The target is a polysaccharide deacetylase family protein from Actinomycetes.

Target sequence: MVTGTLSSGSEPEPMGATDQQASDGGGTNEVIHQVDTDDRVIFVTIDDGHYPSPRALDLVREHQMPVSLFLNAEPVRLHASYFEEYVALGNRVHSHTMNHPDLRQLAPAGQEEEICGMVEMLQENFDPSAIGSLLRAPYGASDASTAEAAAACDITTVVHWSGTAEDGHVSLAHGDELLPGDIILTHFTDDLPANLEQIQRMADEAGLTIARLEDYL

Starting nanobody, numbered sequentially along the chain: ELQLVESGGGLVQAGGSLTVSCAASGSISSIYIMGWSRQAPGKERELVAEISIYGIINYADTVKGRFTISRDNAKNTLYLQMNSLKPEDTAMYYCAALTHDTFPPDKYDYWGQGTQVTVSG

Modelled complex:
């Protein structure tokens, strides 16, 4: 049952860069919003999967852009060969739950079904070496049960973001300029090509390189 | 930017059926949840039914078994088929949408102007 729309939660803010990653870097209850690194890098993450843009794939290929994919079940059922093209370029696929629920509205067993079920879907469709151990919770909405459910599904890190790209525009939680370690969320939507171009342009202007998130986690 | 326009309301006898629809326009992003809420005079607005982009459905107990929500993602159109209508179903019916997955969902972020459903007898 989906009950998330009846929640009395506060107005969302941009995900804060001030949340500190836990001092020990292990465990599945770790939620990160950015990577703590001295390297001049940022990271691109792409959610859901329901609009398989050929132009976005071309841009990822042209720029040799490392990306991390967080996929739902239906897009994989419908478009697995499209996502395999990203995998062939060295990118990895991760769980974004089966059906994109607000996990906080599910009992712990329901959270496990959504998280683990998506991992199983990925295992059925992609080479084992391409399947990552990251989770992005739908809506950025997670709770203590989510950490436990993720651990039961062999998830090592819950990944949020410090910036978003939508409608060709990048919004950052901490200001107007990209910073090292920023994790940029975008989506498989019709504006993805514009979003990727803007992220690349801003990274170039800031002297930052788009790197592979999985190498830093 | 996103506009929601309801249609199909009207007067119907108790026990009858009616379908209301909602057309969404102006969106270029995903509409993650669409729903129907209703408000009778002097009452609080209440959720009737909602459906997610991947087909997760929730109904209010008062309409379960009588109402069917559906959406056509290609047309960004939401439907509510209302059967076995009762006088207490009389209300203004509002279409609503949640268009972000970057915030914890709290409330719908877009609302239509509503369509009146009146059940007589």
């Amino acid at each position: 049952m989906v009950t998330g729309t009846l929640s009395s939660g506060s107005e969302p803010e941009p995900m804060g860069a001030t949340d500190q990653q836990a001092s020990d870097g292990g465990g599945t209850n770790e939620v990160i919003h950015q990577v703590d690194t001295d390297d001049r890098v940022i990271f691109v993450t792409i959610d859901d999967g329901h609009y398989p843009s050929p132009r976005a794939l071309d841009l990822v290929r042209e720029h040799q852009m490392p990306v991390s994919l967080f996929l739902n079940a239906e897009p994989v059922r419908l478009h697995a060969s499209y996502f395999e093209e990203y995998v062939a370029l060295g990118n990895r696929v991760h769980s974004h739950t089966m059906n994109h629920p607000d996990l906080r509205q599910l009992a712990p067993a329901g959270q496990e079904e959504e998280i683990c079920g998506m991992v199983e879907m990925l295992q059925e469709n992609f080479d084992p070496s391409a399947i990552g151990s990251l989770l992005r919770a739908p809506y950025g909405a997670s709770d203590a049960s989510t950490a436990e459910a993720a651990a039961a599904c062999d998830i090592t890190t819950v990944v949020h973001w410090s910036g978003t790209a939508e409608d060709g525009h990048v919004s950052l939680a901490h200001g107007d300029e990209l910073l090292p370690g920023d994790i940029i969320l975008t989506h498989f939507t019709d504006d993805l090509p514009a979003n990727l171009e803007q992220i690349q342009r801003m990274a170039d202007e800031a002297g930052l390189t788009i790197a592979r998130l999985e190498d830093y986690l | 930017e996103l506009q929601l326009v309801e249609s199909g309301g009207g007067l119907v006898q108790a026990g009858g059926s009616l379908t209301v629809s909602c057309a969404a326009s102006g969106s270029i992003s995903s509409i993650y949840i669409m729903g129907w809420s209703r408000q009778a005079p002097g009452k609080e607005r209440e959720l009737v039914a909602e459906i997610s982009i991947y087909g997760i459905i929730n109904y209010a107990d008062t309409v379960k078994g009588r109402f069917t929500i559906s959406r056509d993602n290609a047309k960004n159109t939401l439907y509510l088929q209302m059967n076995s209508l009762k006088p207490e179903d009389t209300a203004m019916y509002y279409c609503a949408a949640l268009t972000h997955d970057t915030f914890p969902p709290d409330k719908y972020d877009y609302w239509g102007q509503g369509t009146q459903v009146t059940v007589s007898g």

All structures and binding outcomes here are computed predictions, not measurements.

## Mutant 1: F103P

Q: Does F103P, in CDR3, make a stronger binder, a weaker binder or no change?

A: A weaker binder is predicted. Binder Phe103 only grazes target Tyr139, yet with proline the nanobody finds no reliable pose. Proline may restrict the loop's backbone unfavorably. The starting design remains the baseline.

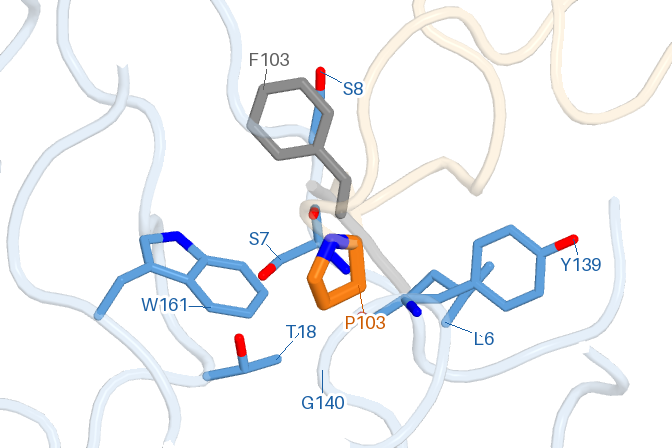
F103P is shown with the old side chain gray, the new one orange, and target residues including Tyr139, Gly140 and Trp161 blue. In every panel, a dashed line is a polar contact in that particular model; the text counts only contacts that most of the models share.

## Mutant 2: I56V, H100I, D106Q

Q: Are I56V, H100I and D106Q together expected to enhance or reduce affinity?

A: They are expected to reduce it greatly. In the baseline, CDR2's Ile56 rests against target Asn99, while in CDR3, binder His100 brushes target Tyr139 and Asp106 has no steady partner. The mutant cannot be placed confidently, and no single edit can be blamed.

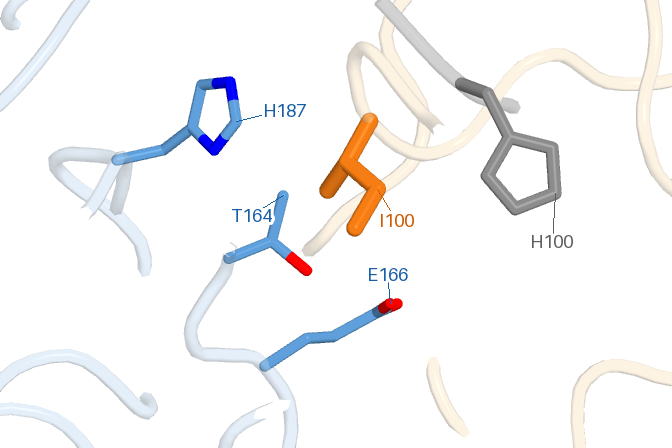
The binder's H100I is shown with target Thr164, Glu166 and His187.

## Mutant 3: D101V, Y108N

Q: Is the CDR3 pair D101V and Y108N affinity-enhancing, affinity-reducing or affinity-neutral?

A: Strongly affinity-reducing, as modelled. Binder Asp101 sits near the like charges of target Asp47 and Asp48, but it also hydrogen-bonds to target His100 and lies against His187. Binder Tyr108 makes no lasting contact. No dependable pose remains. Losing the hydrogen bond may outweigh any relief from repulsion, though Y108N could also contribute.

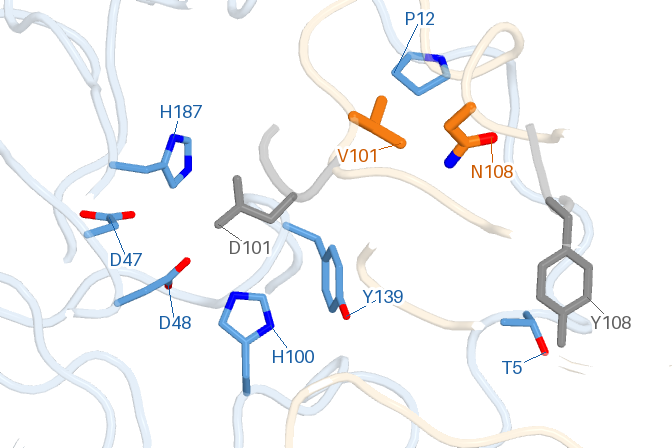
D101V and Y108N are laid onto the baseline pose, with target Asp47, Asp48, His100 and His187.

## Mutant 4: D106L

Q: Which bin fits D106L in CDR3: stronger binder, weaker binder or no change?

A: A much weaker binder, by prediction. Binder Asp106 has no steady hold on the target, so contacts do not explain why leucine leaves the pose uncertain.

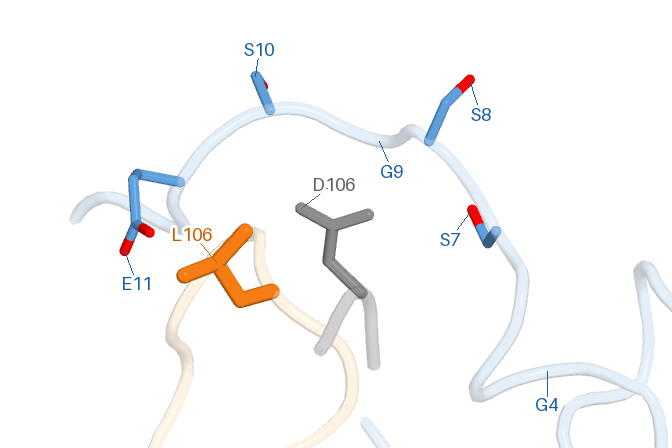
D106L is overlaid on the baseline pose, with target Ser7, Ser8, Ser10 and Glu11.

## Mutant 5: E50T

Q: Would you expect E50T, in CDR2, to raise or lower affinity?

A: It is expected to lower it sharply. Binder Glu50 also lacks a consistent target partner, yet threonine gives no convincing complex. Contacts offer no explanation, though the glutamate might support the nanobody's own shape.

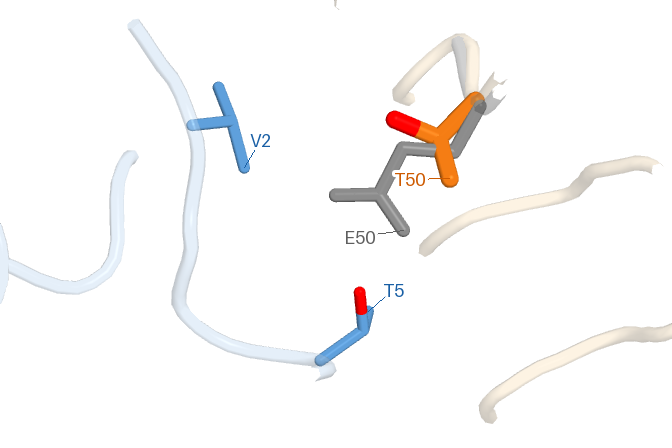
E50T is laid onto the baseline pose, with target Val2 and Thr5.

## Mutant 6: S30K

Q: How would you categorise S30K in CDR1: affinity-enhancing, reducing or neutral?

A: It is predicted to be affinity-enhancing. Binder Ser30 only skims target His50 and Thr189. Lysine lies against Thr189 and forms salt bridges with target Glu166, Asp167 and Asp191, so its reach and positive charge appear to suit this acidic patch. The pose shifts, and binder Ser29 gains packing with target Tyr51 and hydrogen bonds to Asp190. This mutant becomes the baseline.

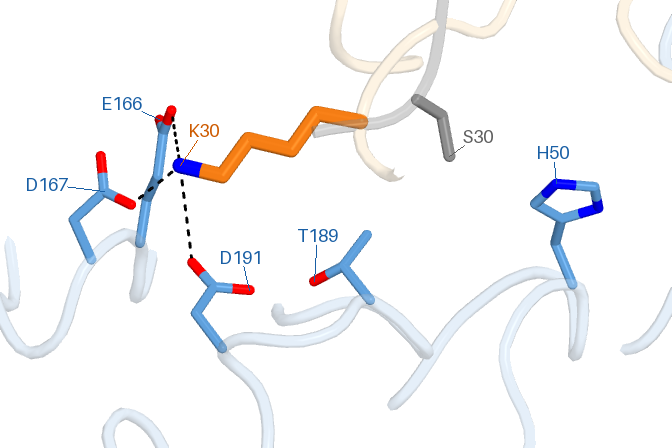
S30K is shown with target His50, Glu166, Asp167, Thr189 and Asp191.

## Mutant 7: Y54Q

Q: Does Y54Q, in CDR2, give stronger, weaker or unchanged binding?

A: Far weaker binding is predicted. Binder Tyr54 hydrogen-bonds to target Asn72 and nestles among Asn72, Glu74, Pro75, Asn99 and His100. Glutamine yields no trustworthy pose, perhaps because it gives up the ring's packing without finding substitute contacts.

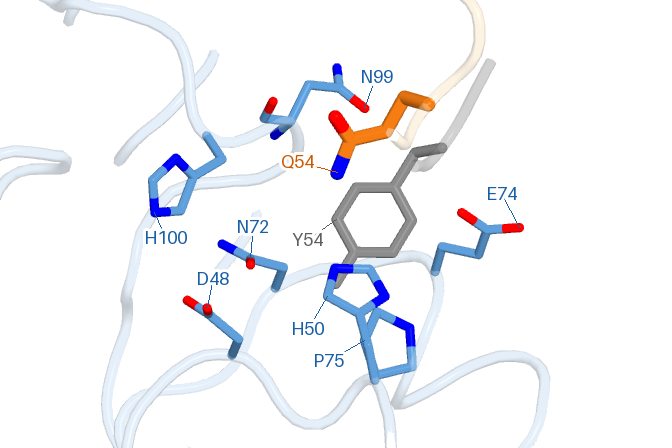
Y54Q is shown with target Asn72, Glu74, Pro75, Asn99 and His100.

## Mutant 8: K30S, T102R, F103P

Q: Are K30S, T102R and F103P expected to be affinity-enhancing or affinity-reducing?

A: They are expected to be strongly reducing. The binder loses Lys30's charge, puts a bulky arginine where CDR3's Thr102 meets target Trp161, and takes a proline that is unfavorable alone. Any of these could contribute to the unresolved pose.

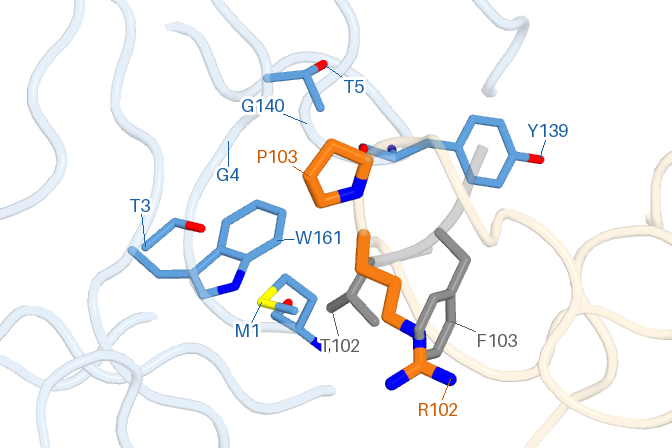
T102R and F103P are shown with target Tyr139, Gly140 and Trp161.

## Mutant 9: Y54D, L98N

Q: Is Y54D with L98N affinity-enhancing, reducing or neutral?

A: Heavily reducing, in the prediction, with no settled pose. Aspartate replaces the binder's Tyr54 ring with a negative charge near target Glu74. Asparagine puts a polar group where CDR3's Leu98 leans on target Tyr139. Both are plausible costs, but their effects cannot be separated.

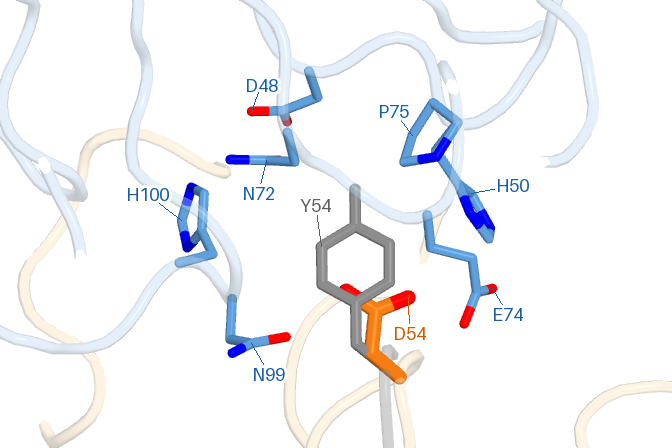
Y54D is overlaid on the baseline pose, with target Asn72, Glu74, Pro75 and Asn99.

## Mutant 10: L98V, T102A, F103M

Q: Where does the CDR3 set L98V, T102A and F103M belong: stronger binder, weaker binder or no change?

A: It is modelled as a much weaker binder. In the baseline, binder Leu98 and, faintly, Phe103 touch target Tyr139, while binder Thr102 meets target Trp161. The mutant has no clear placement. Shorter side chains at 98 and 102 may fail to reach these rings, though no edit is isolated.

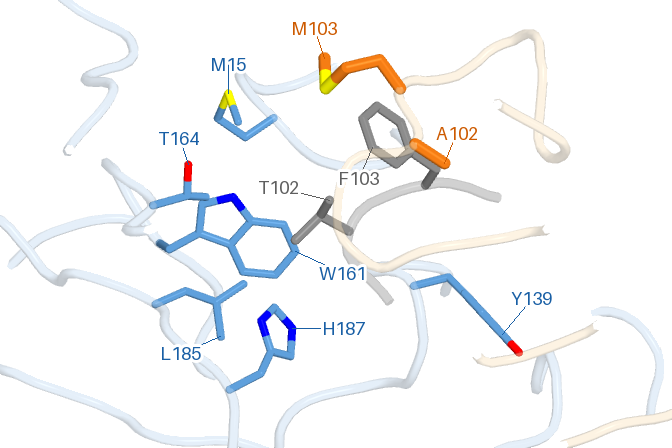
T102A and F103M are laid onto the baseline pose, with target Tyr139, Trp161 and Thr164.

## Mutant 11: Y54N, K107E

Q: Should Y54N with K107E be expected to enhance or reduce affinity?

A: The pair is expected to enhance it. The pose shifts, and binder Asn54 trades tyrosine's broad packing for hydrogen bonds to target His50 and the backbone of Asn99, which it still rests against. Being shorter than glutamine may let it fit these partners. In CDR3, Lys107 has no stable contact and Glu107 merely brushes target Val2. Neither edit can take sole credit, and both enter the baseline.

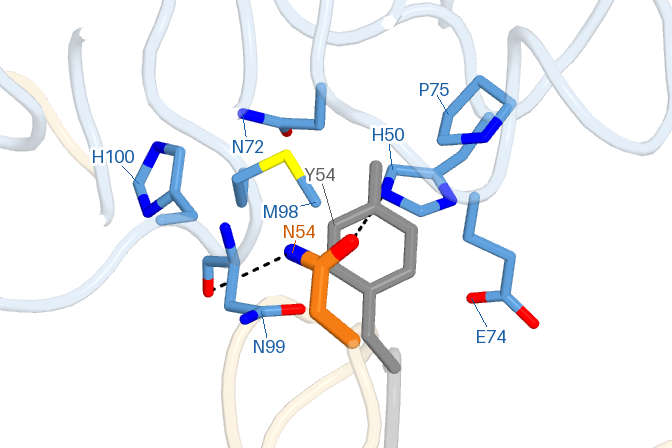
Y54N is shown with target His50, Asn72, Glu74, Pro75 and Asn99.

## Mutant 12: S29R

Q: Which category fits S29R in CDR1: affinity-enhancing, reducing or neutral?

A: It is predicted to be severely reducing. Binder Ser29 tucks against target Tyr51, Thr189 and Asp190, hydrogen-bonding to Asp190's side chain and backbone. Arginine gives no reliable pose and is probably too large for this spot, despite the nearby acids.

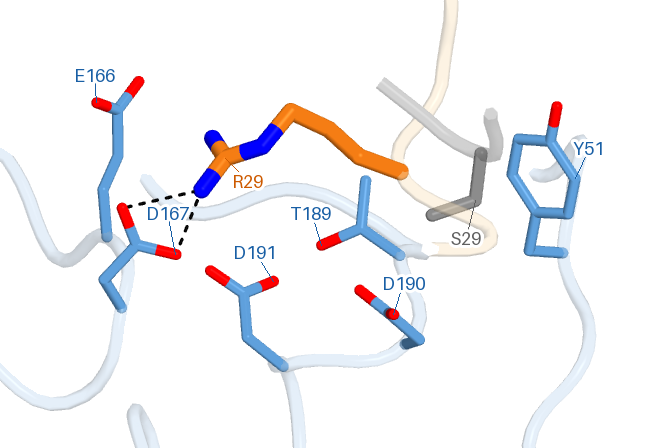
S29R is shown with target Tyr51, Thr189, Asp190 and Asp191.

## Mutant 13: S29G

Q: Does S29G make a stronger binder, a weaker binder or no change?

A: A weaker binder, as computed. Glycine loses serine's hydrogen bonds to target Asp190 and hardly reaches target Tyr51. Binder Leu98 and Asp101 gain packing with target Tyr139 and His100 respectively, apparently too little to compensate. Ser29 stays.

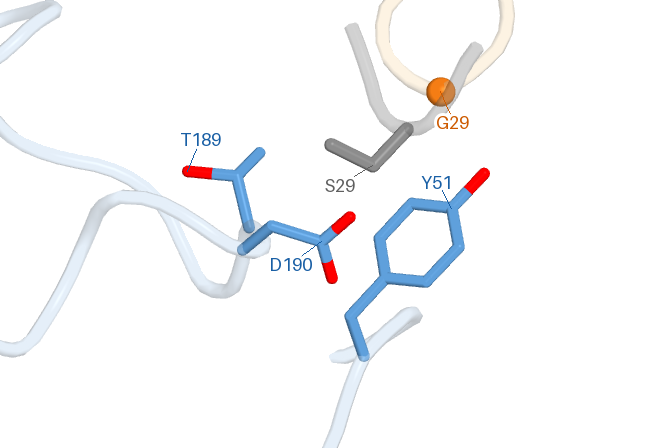
S29G is shown with target Tyr51, Thr189 and Asp190.

## Mutant 14: N54Y, F103G, D106E

Q: Are N54Y, F103G and D106E expected to raise or lower affinity?

A: They are expected to raise it. Binder Tyr54 gives up asparagine's hydrogen bonds but regains its broad packing and its bond to target Asn72. Binder Gly103 replaces a glancing contact with a backbone-to-backbone hydrogen bond to target Tyr139, perhaps through added flexibility. Binder Asp106 grazes the target's N-terminus in this baseline, whereas Glu106 has no steady partner.

As the pose shifts, binder Ser29 and Tyr32 pick up target His50, and binder Ile56 reaches target Pro101. Binder Pro104 leaves target Arg104, and binder Asp101's backbone loses its bond to target Tyr139. Credit cannot be divided, and all three edits join the baseline.

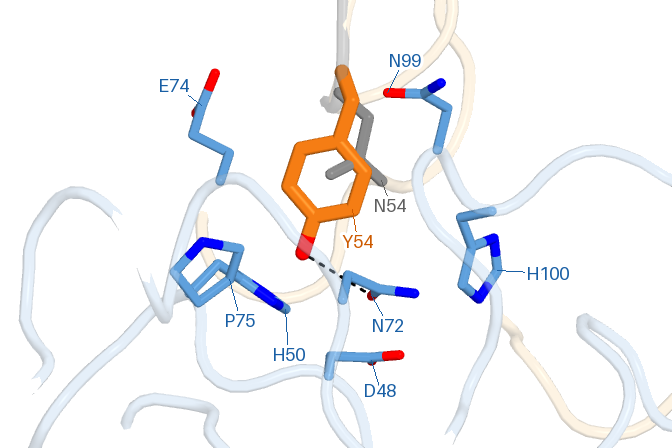
N54Y is shown with target His50, Asn72, Glu74, Pro75, Asn99 and His100.

## Mutant 15: K30R, I56N

Q: Is K30R with I56N affinity-enhancing, reducing or neutral?

A: Strongly reducing, by prediction. Binder Arg30 keeps lysine's salt bridges and adds target Asp190, but loses packing with Thr189. Binder Asn56 still touches target Pro101 and swaps packing against Asn99 for a hydrogen bond to its backbone. Binder Ser29 and Tyr32 lose their contacts with target His50, while binder Tyr54 exchanges target Glu74 for His50. The new polar contacts may not repay the lost fit, and either edit could be responsible. Neither is kept.

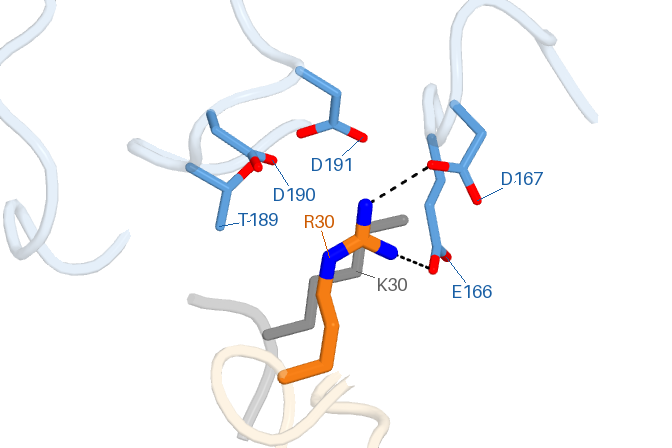
K30R is shown with target Glu166, Asp167, Thr189, Asp190 and Asp191.

## What the predictions favor

The best design is mutant 14, which carries S30K, F103G, D106E and K107E and is predicted to bind far better than the start.

Its sequence: ELQLVESGGGLVQAGGSLTVSCAASGSISKIYIMGWSRQAPGKERELVAEISIYGIINYADTVKGRFTISRDNAKNTLYLQMNSLKPEDTAMYYCAALTHDTGPPEEYDYWGQGTQVTVSG

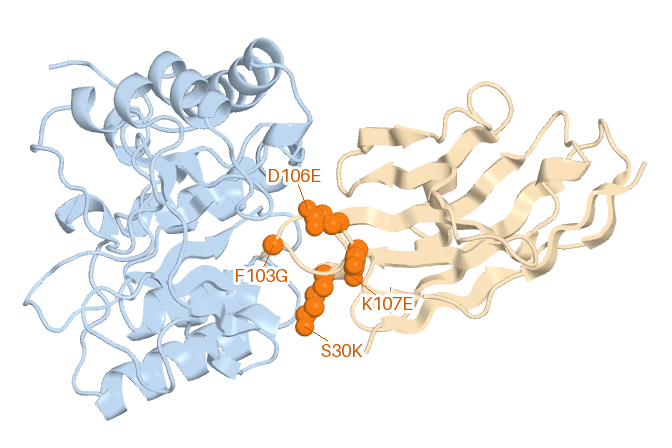
The final complex is shown with the target pale blue, the binder pale orange and side chains that differ from the start as orange spheres.

In CDR1, the predictions favor lysine at 30, facing target Glu166, Asp167 and Asp191, and a small hydrogen-bonding serine at 29. Binder Tyr32, never varied, bonds to target Asp48. In CDR2, they favor keeping hydrophobic Ile56 and either tyrosine or asparagine at 54, two options never compared in isolation.

In CDR3, the favored design holds Leu98 and Gly103 against target Tyr139, Thr102 against target Trp161, and Asp101 hydrogen-bonded to target His96 and His100. Acidic side chains at binder positions 50 and 106 also appear preferred, despite lacking steady contacts.

The predictions argue against arginine or glycine at 29, threonine at 50, glutamine at 54, proline at 103 and leucine at 106. More tentatively, they disfavor trading snug packing for extra polar contacts.